Mutating a nanobody against the PH domain of Rho guanine nucleotide exchange factor 28

The target is the PH domain of rat Rho guanine nucleotide exchange factor 28: ALLHDGLVYWKTATGRFKDILALLLTDVLLFLQEKDQKYIFAAVDQKPSVISLQKLIAREVANEERGMFLISASSAGPEMYEIHTSSKEERNNWMRRIQQAVE

The starting binder is a 120-residue nanobody: QWQLVESGGGLVQAGGSLRLSCTASGFTLSDAIMGWYRQTAGNEREWVALILPGGGTNYADSVKGRFTISRDNAKNTVYLQMNSLKPEDTAVYYCTALIRLRGRPWTEYWGQGTPVTVSS

Structure prediction before any mutation:
């Protein structure tokens, strides 16, 4: 089931932000981009764009109220994503919903 | 009325193959995010595979290399080719669609499910 969705900003290795549509499903989080008026899986820093909620950890970014870290396990090893939102409230909402879906 | 109808389930021996189909009516699946979920008795539904309108695919770790999702937009149908089946793949398989119509929130459709039994 779709639990939450919204536009978020994925911070790249160079410090730039990529506009990402995030879809939170029952057991996965999807990161999508729009290309040629269709959605594709996000291609950022060669990191997976479908993230299992099993063992997913969400943490606040120190001194950045709109930022969160997501730390996941994958077949290629752990990955960390820095995701920002448009407001502190939206960041908190995303963290709450992710933690509820993980549980 | 918008519908998804699955078919192709059945009984198969371990190591065998099945191909599941899911046909949409009432909407064009070419713009939808299509997926497959499965549910074993007494457990929550588990994601299996997704395919995007642009053709990108992704799979759960438990099925990578064995299952392939594909779509045929002309037939408004999505497929799940299941190879090298194991007894733990036994489940009811559900087709899903996620669609966002202009000016509306995402809408989720589910099929009725098609049972798959893999005997040892």
């Amino acid at each position: 089931a779709l639990l939450h969705d919204g536009l978020v900003y994925w911070k790249t290795a160079t410090g730039r932000f990529k506009d990402i549509l995030a879809l939170l499903l029952t057991d996965v989080l999807l990161f999508l981009q729009e290309k040629d008026q269709k959605y594709i899986f996000a291609a950022v820093d060669q990191k997976p764009s479908v993230i299992s909620l099993q063992k997913l950890i969400a943490r606040e970014v120190a001194n950045e109220e709109r930022g969160m870290f997501l730390i996941s396990a994958s077949s290629a090893g752990p990955e960390m994503y820095e995701i920002h939102t448009s407001s502190k409230e939206e960041r908190n909402n995303w963290m709450r919903r992710i933690q509820q879906a993980v549980e | 009325q918008w519908q998804l109808v699955e078919s192709g389930g059945g009984l198969v021996q371990a190591g065998g193959s099945l191909r599941l189909s899911c046909t949409a009516s009432g909407f064009t699946l070419s713009d939808a995010i299509m997926g497959w979920y499965r549910q074993t008795a007494g457990n929550e539904r588990e994601w299996v595979a997704l395919i995007l309108p642009g053709g990108g695919t992704n799979y759960a770790d438990s099925v990578k290399g064995r299952f392939t999702i594909s779509r045929d937009n002309a037939k408004n149908t999505v497929y799940l080719q299941m190879n090298s089946l194991k007894p733990e793949d036994t489940a009811v398989y559900y087709c899903t669609a996620l669609i966002r119509l202009r000016g509306r929130p995402w809408t989720e459709y589910w099929g009725q499910g098609t049972p798959v039994t893999v005997s040892s």

The site is a largely hydrophobic surface on the target's strands, including L21, L23, L30, L32, F41 and V50, with acidic groups at D5 and D27. Numbering runs sequentially along each chain, without an antibody scheme. Every structure and binding outcome here comes from computation rather than experiment. Each mutant is made from the reference, the best design so far, and compared with it.

L to F at position 52, in CDR2, makes predicted binding far weaker. The leucine lies against target L32, I40 and F41, whereas the mutant cannot be placed reliably. A rigid ring may be too bulky here.

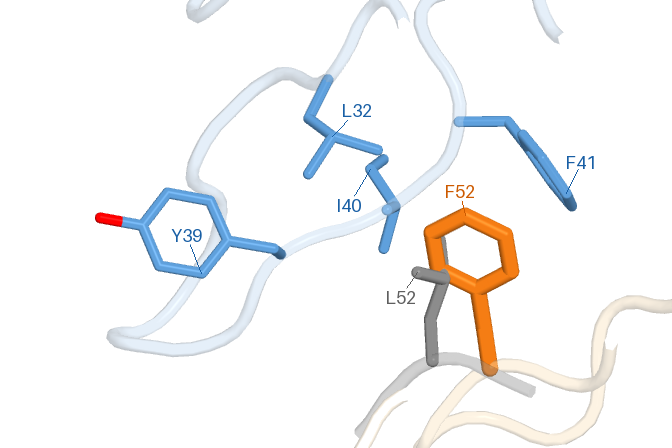
L to F at position 52, with the old side chain gray, the new one orange, and target L32, Y39, I40 and F41 blue. In every panel, a dashed line is a polar contact in that particular model; the discussion ignores those that don't recur across predictions.

The binder with N to F at position 58, in CDR2, should bind about as avidly as the reference. Asparagine touches target F41 and V50, while the ring keeps only V50. Gains elsewhere, including a salt bridge from binder D31 to target K38, may compensate. The reference keeps N58.

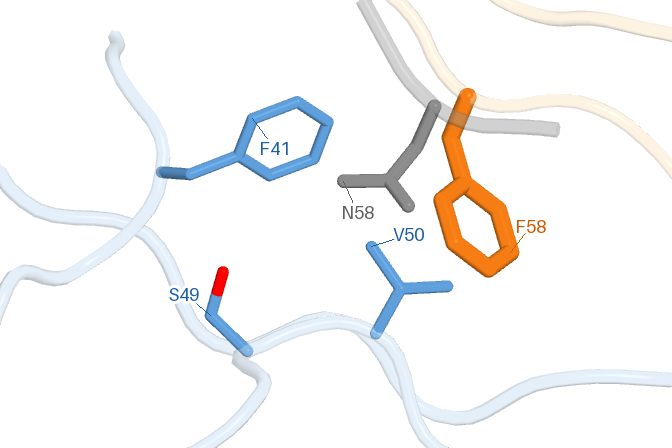
N to F at position 58, beside target F41, S49 and V50.

Predicted affinity following E to A at position 108, in CDR3, is maintained. Alanine still touches target A1 but loses the hydrogen bond to the backbone of target L2, so that bond seems to contribute little. The mutation is not adopted.

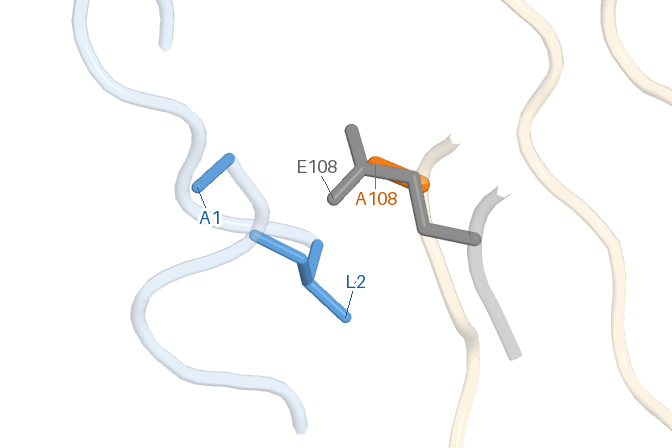
E to A at position 108, beside target A1 and L2.

For modelled binding, L to M at position 52 is beneficial. Methionine retains target L32, I40 and F41 and also reaches Y39, perhaps because an unbranched chain can bend along the surface. This mutant becomes the reference.

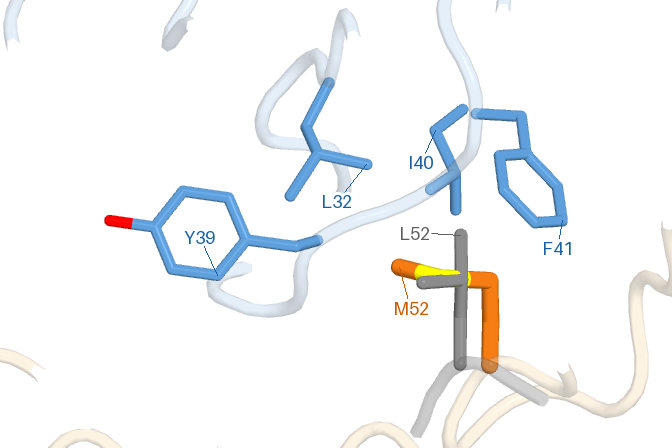
L to M at position 52, beside target L32, Y39, I40 and F41.

Next is N to V at position 58, and the result is a looser predicted binder than the reference. Both side chains meet target F41 and V50, and binder W47 gains contact with target D27, so the contacts do not explain the decline.

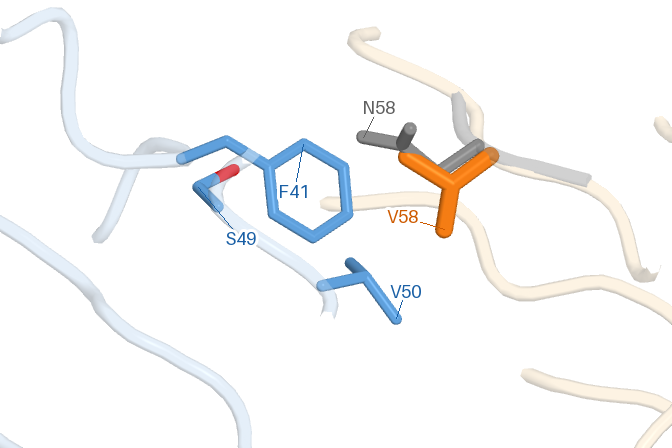
N to V at position 58, beside target F41, S49 and V50.

N to R at position 58 makes predicted binding far stronger. Arginine meets the same target F41 and V50, while binder D61 now touches target S75. Its long stem may cover the hydrophobic pair while its charged tip stays in water. The new reference carries M52 and R58.

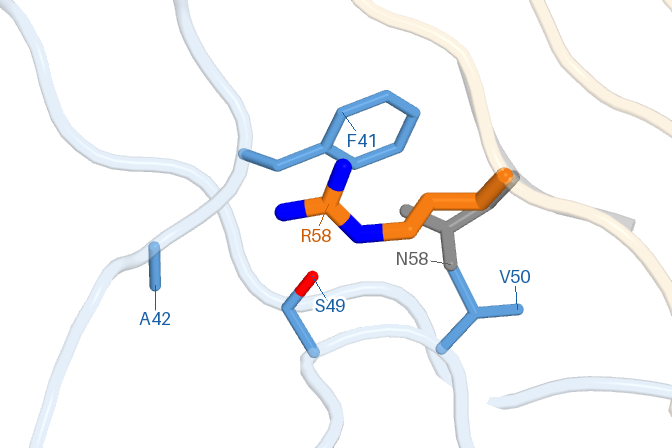
N to R at position 58, beside target F41, A42, S49 and V50.

The binder with M to P at position 52, R to N at position 58 and L to D at position 98 should bind far less avidly than the reference. No dependable complex emerges. The mutant gives up the favorable arginine and puts a charge where CDR3's L98 touches target L25. Either could hurt, but the three effects are not separated.

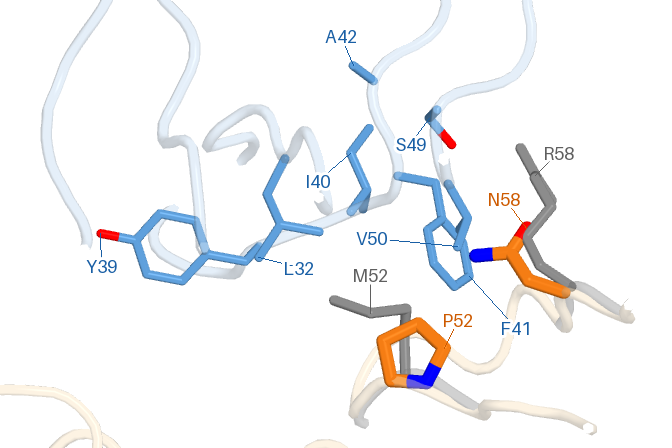
M to P at position 52 and R to N at position 58, laid onto the reference's pose near target L32, Y39, F41 and V50.

Computed affinity following R to Y at position 58 decreases sharply. Tyrosine still contacts target F41 and V50, but binder W47 and L50 both lose target V50, and binder D61 loses a hydrogen bond to the backbone of target S75. The ring may disturb its neighbors' fit.

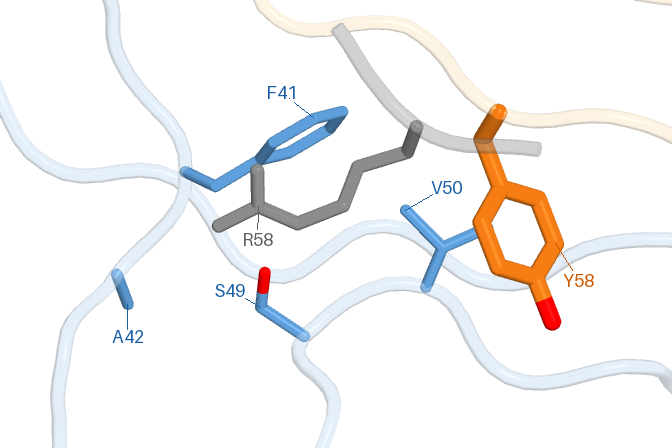
R to Y at position 58, beside target F41, A42, S49 and V50.

As far as predicted binding goes, M to P at position 52 alone is neutral. Proline keeps target I40 and F41 but loses L32 and Y39. New polar links, from binder D31 to target K38 and binder Y37 to target D27, may offset this. The earlier triple mutant's loss therefore probably owes more to its other mutations. The reference keeps M52.

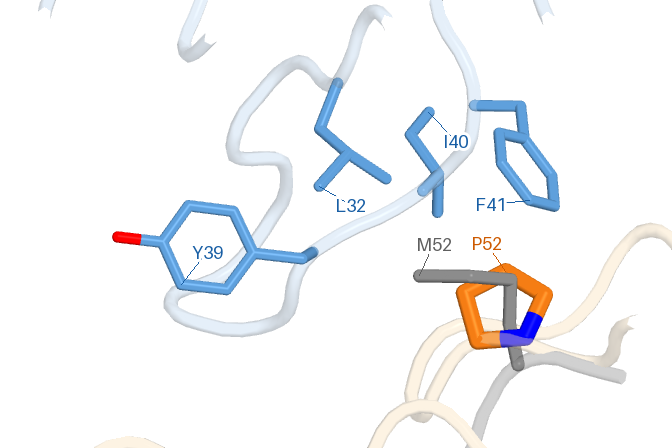
M to P at position 52, beside target L32, Y39, I40 and F41.

The next mutant combines M to L at position 52, R to K at position 100 and P to R at position 105, and is a tighter predicted binder than the reference. Leucine gives up contact with target Y39, and in CDR3 lysine loses arginine's hydrogen bond to that same residue. Binder R105 forms a salt bridge with target D5, where proline has no lasting partner. No single mutation can be credited, and all three pass into the reference.

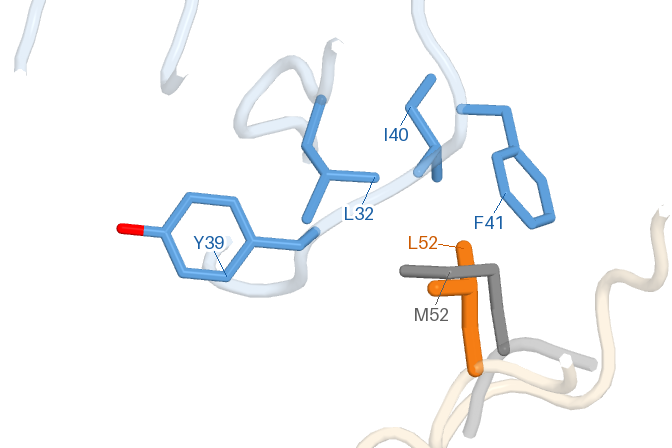
M to L at position 52, beside target L32, Y39, I40 and F41.

Together, T to P at position 57, R to N at position 58 and L to I at position 101 make modelled binding far weaker. Before and after, position 57 only grazes target F41, position 58 meets target F41 and V50, and position 101 has no stable contact. Framework W47, however, loses its packing and backbone hydrogen bond with target D27. Removing the arginine is a plausible cause, though not isolated here.

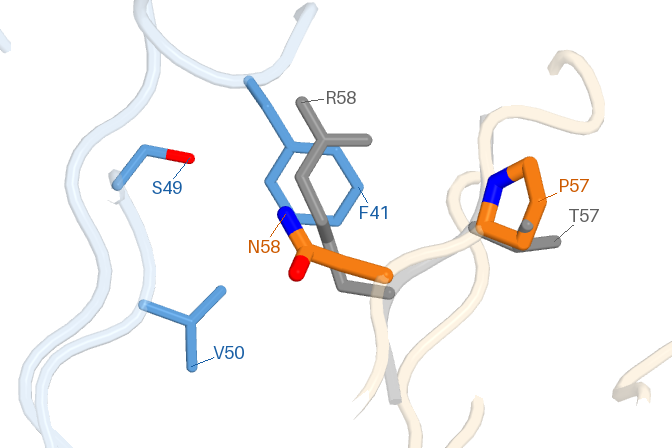
T to P at position 57 and R to N at position 58, near target F41, S49 and V50.

The binder with R to E at position 58 should bind less avidly than the reference. Glutamate preserves contact with target F41 and V50, but binder W47 again parts from target D27, which now pairs with binder R45. The charge reversal may shift how the nanobody sits.

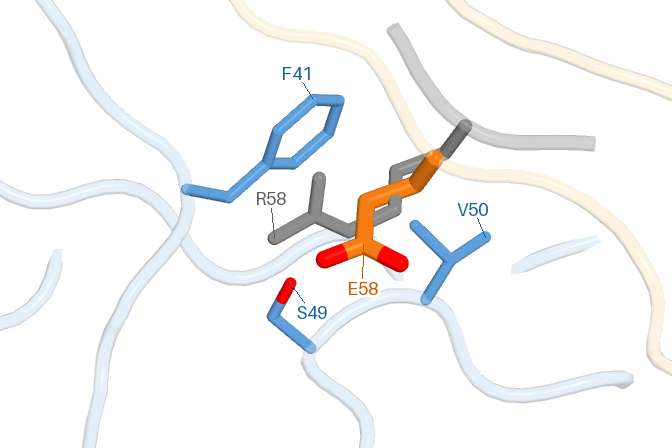
R to E at position 58, beside target F41, S49 and V50.

Following L to F at position 52, R to Q at position 58 and W to F at position 106, expected affinity decreases greatly. The original residues touch target L32, F41 and L21, respectively, among others, while the mutant has no credible bound arrangement. F52 is a suspect, since it has the same effect alone in the starting binder.

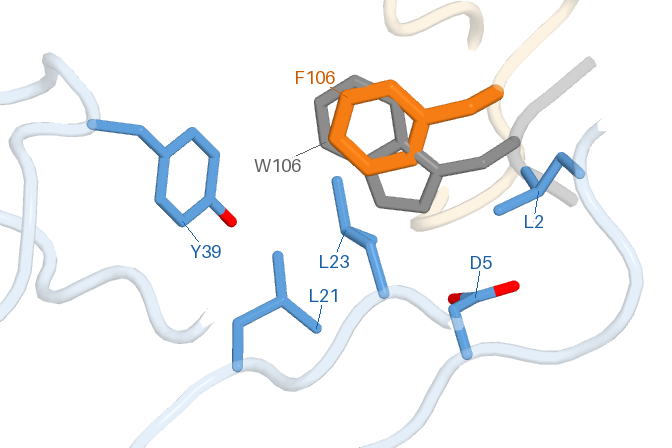
W to F at position 106, one of this mutant's changes, near target L2, D5, L21, L23 and Y39.

For predicted binding, W to F at position 106 on its own is neutral. The smaller CDR3 ring loses target D5 and Y39 but holds L21 and L23, suggesting that covering the leucines is this position's main job. The reference keeps W106.

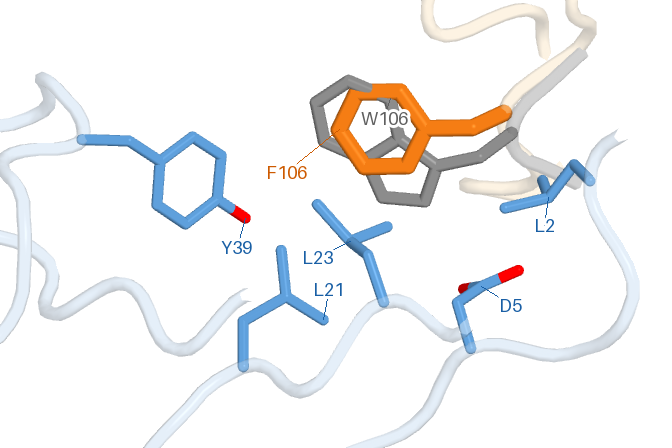
W to F at position 106, beside target L2, D5, L21, L23 and Y39.

Combining L to W at position 50, R to W at position 58 and R to F at position 105 yields a far looser predicted binder, which cannot be positioned with confidence. In the reference, CDR2's L50 rests on target L30 and V50, binder R58 shares V50, and binder R105 pairs with target D5. Two tryptophans may crowd one patch, though the individual effects are unknown.

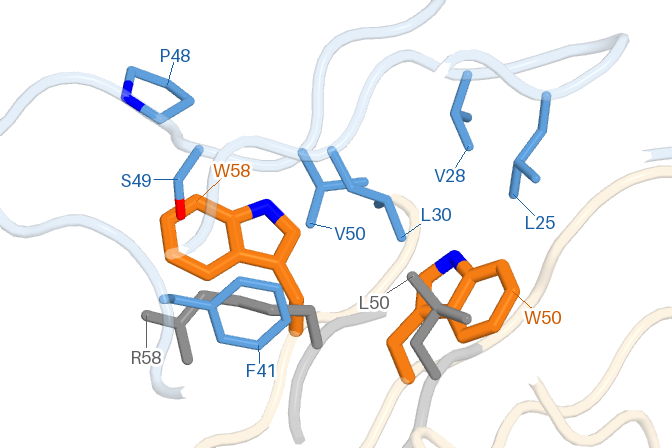
L to W at position 50 and R to W at position 58, near target V28, L30, F41 and V50.

M to T at position 34, in CDR1, makes computed binding weaker. Neither residue steadily touches the target, yet binder I33 gains target L30 and binder W47 loses packing against target D27. This position usually faces a nanobody's core, so the effect may be indirect.

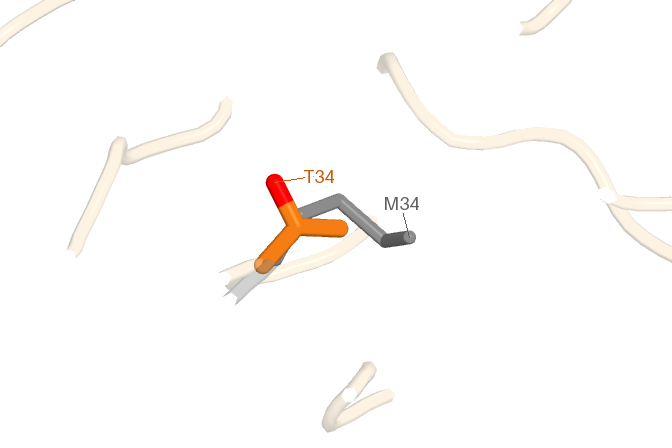
M to T at position 34, with no target residue close enough to draw.

The binder with R to T at position 105 should bind about as avidly as the reference, which stays unchanged. Threonine merely brushes target D5 in place of the salt bridge. That bridge thus seems dispensable and is unlikely to explain the gain that accompanies its arrival.

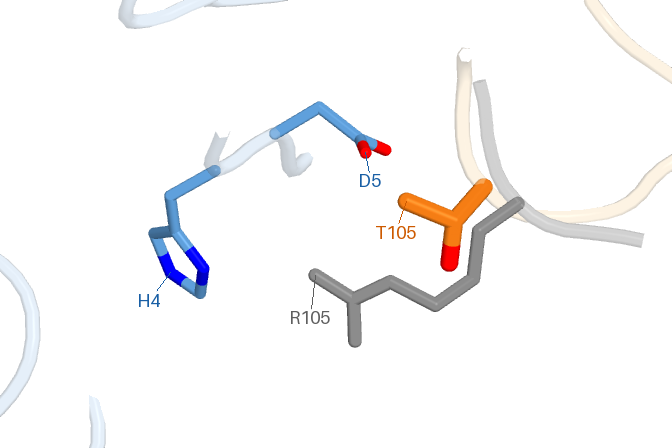
R to T at position 105, beside target H4 and D5.

The best design carries R58, K100 and R105, with position 52 back to leucine, and is predicted to bind far more strongly than the start: QWQLVESGGGLVQAGGSLRLSCTASGFTLSDAIMGWYRQTAGNEREWVALILPGGGTRYADSVKGRFTISRDNAKNTVYLQMNSLKPEDTAVYYCTALIKLRGRRWTEYWGQGTPVTVSS

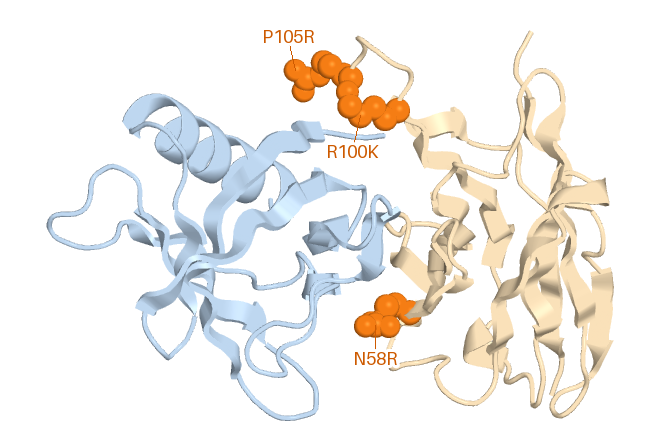
The final complex, with the target pale blue, the binder pale orange and side chains that differ from the start as orange spheres.

The predictions favor a binder that covers the target's hydrophobic strands through W47, L50, L52, R58 and W106, with W47 also holding target D27. The clearest preference is for arginine at binder position 58, over target F41 and V50. Position 52 suits leucine or methionine and tolerates proline, while position 106 accepts either tryptophan or phenylalanine against target L21 and L23. The polar links made by binder R105 and E108 appear optional. The predictions argue against phenylalanine at position 52, replacing R58, introducing several bulky aromatics at once, and threonine in place of binder M34, even though it lies away from the interface.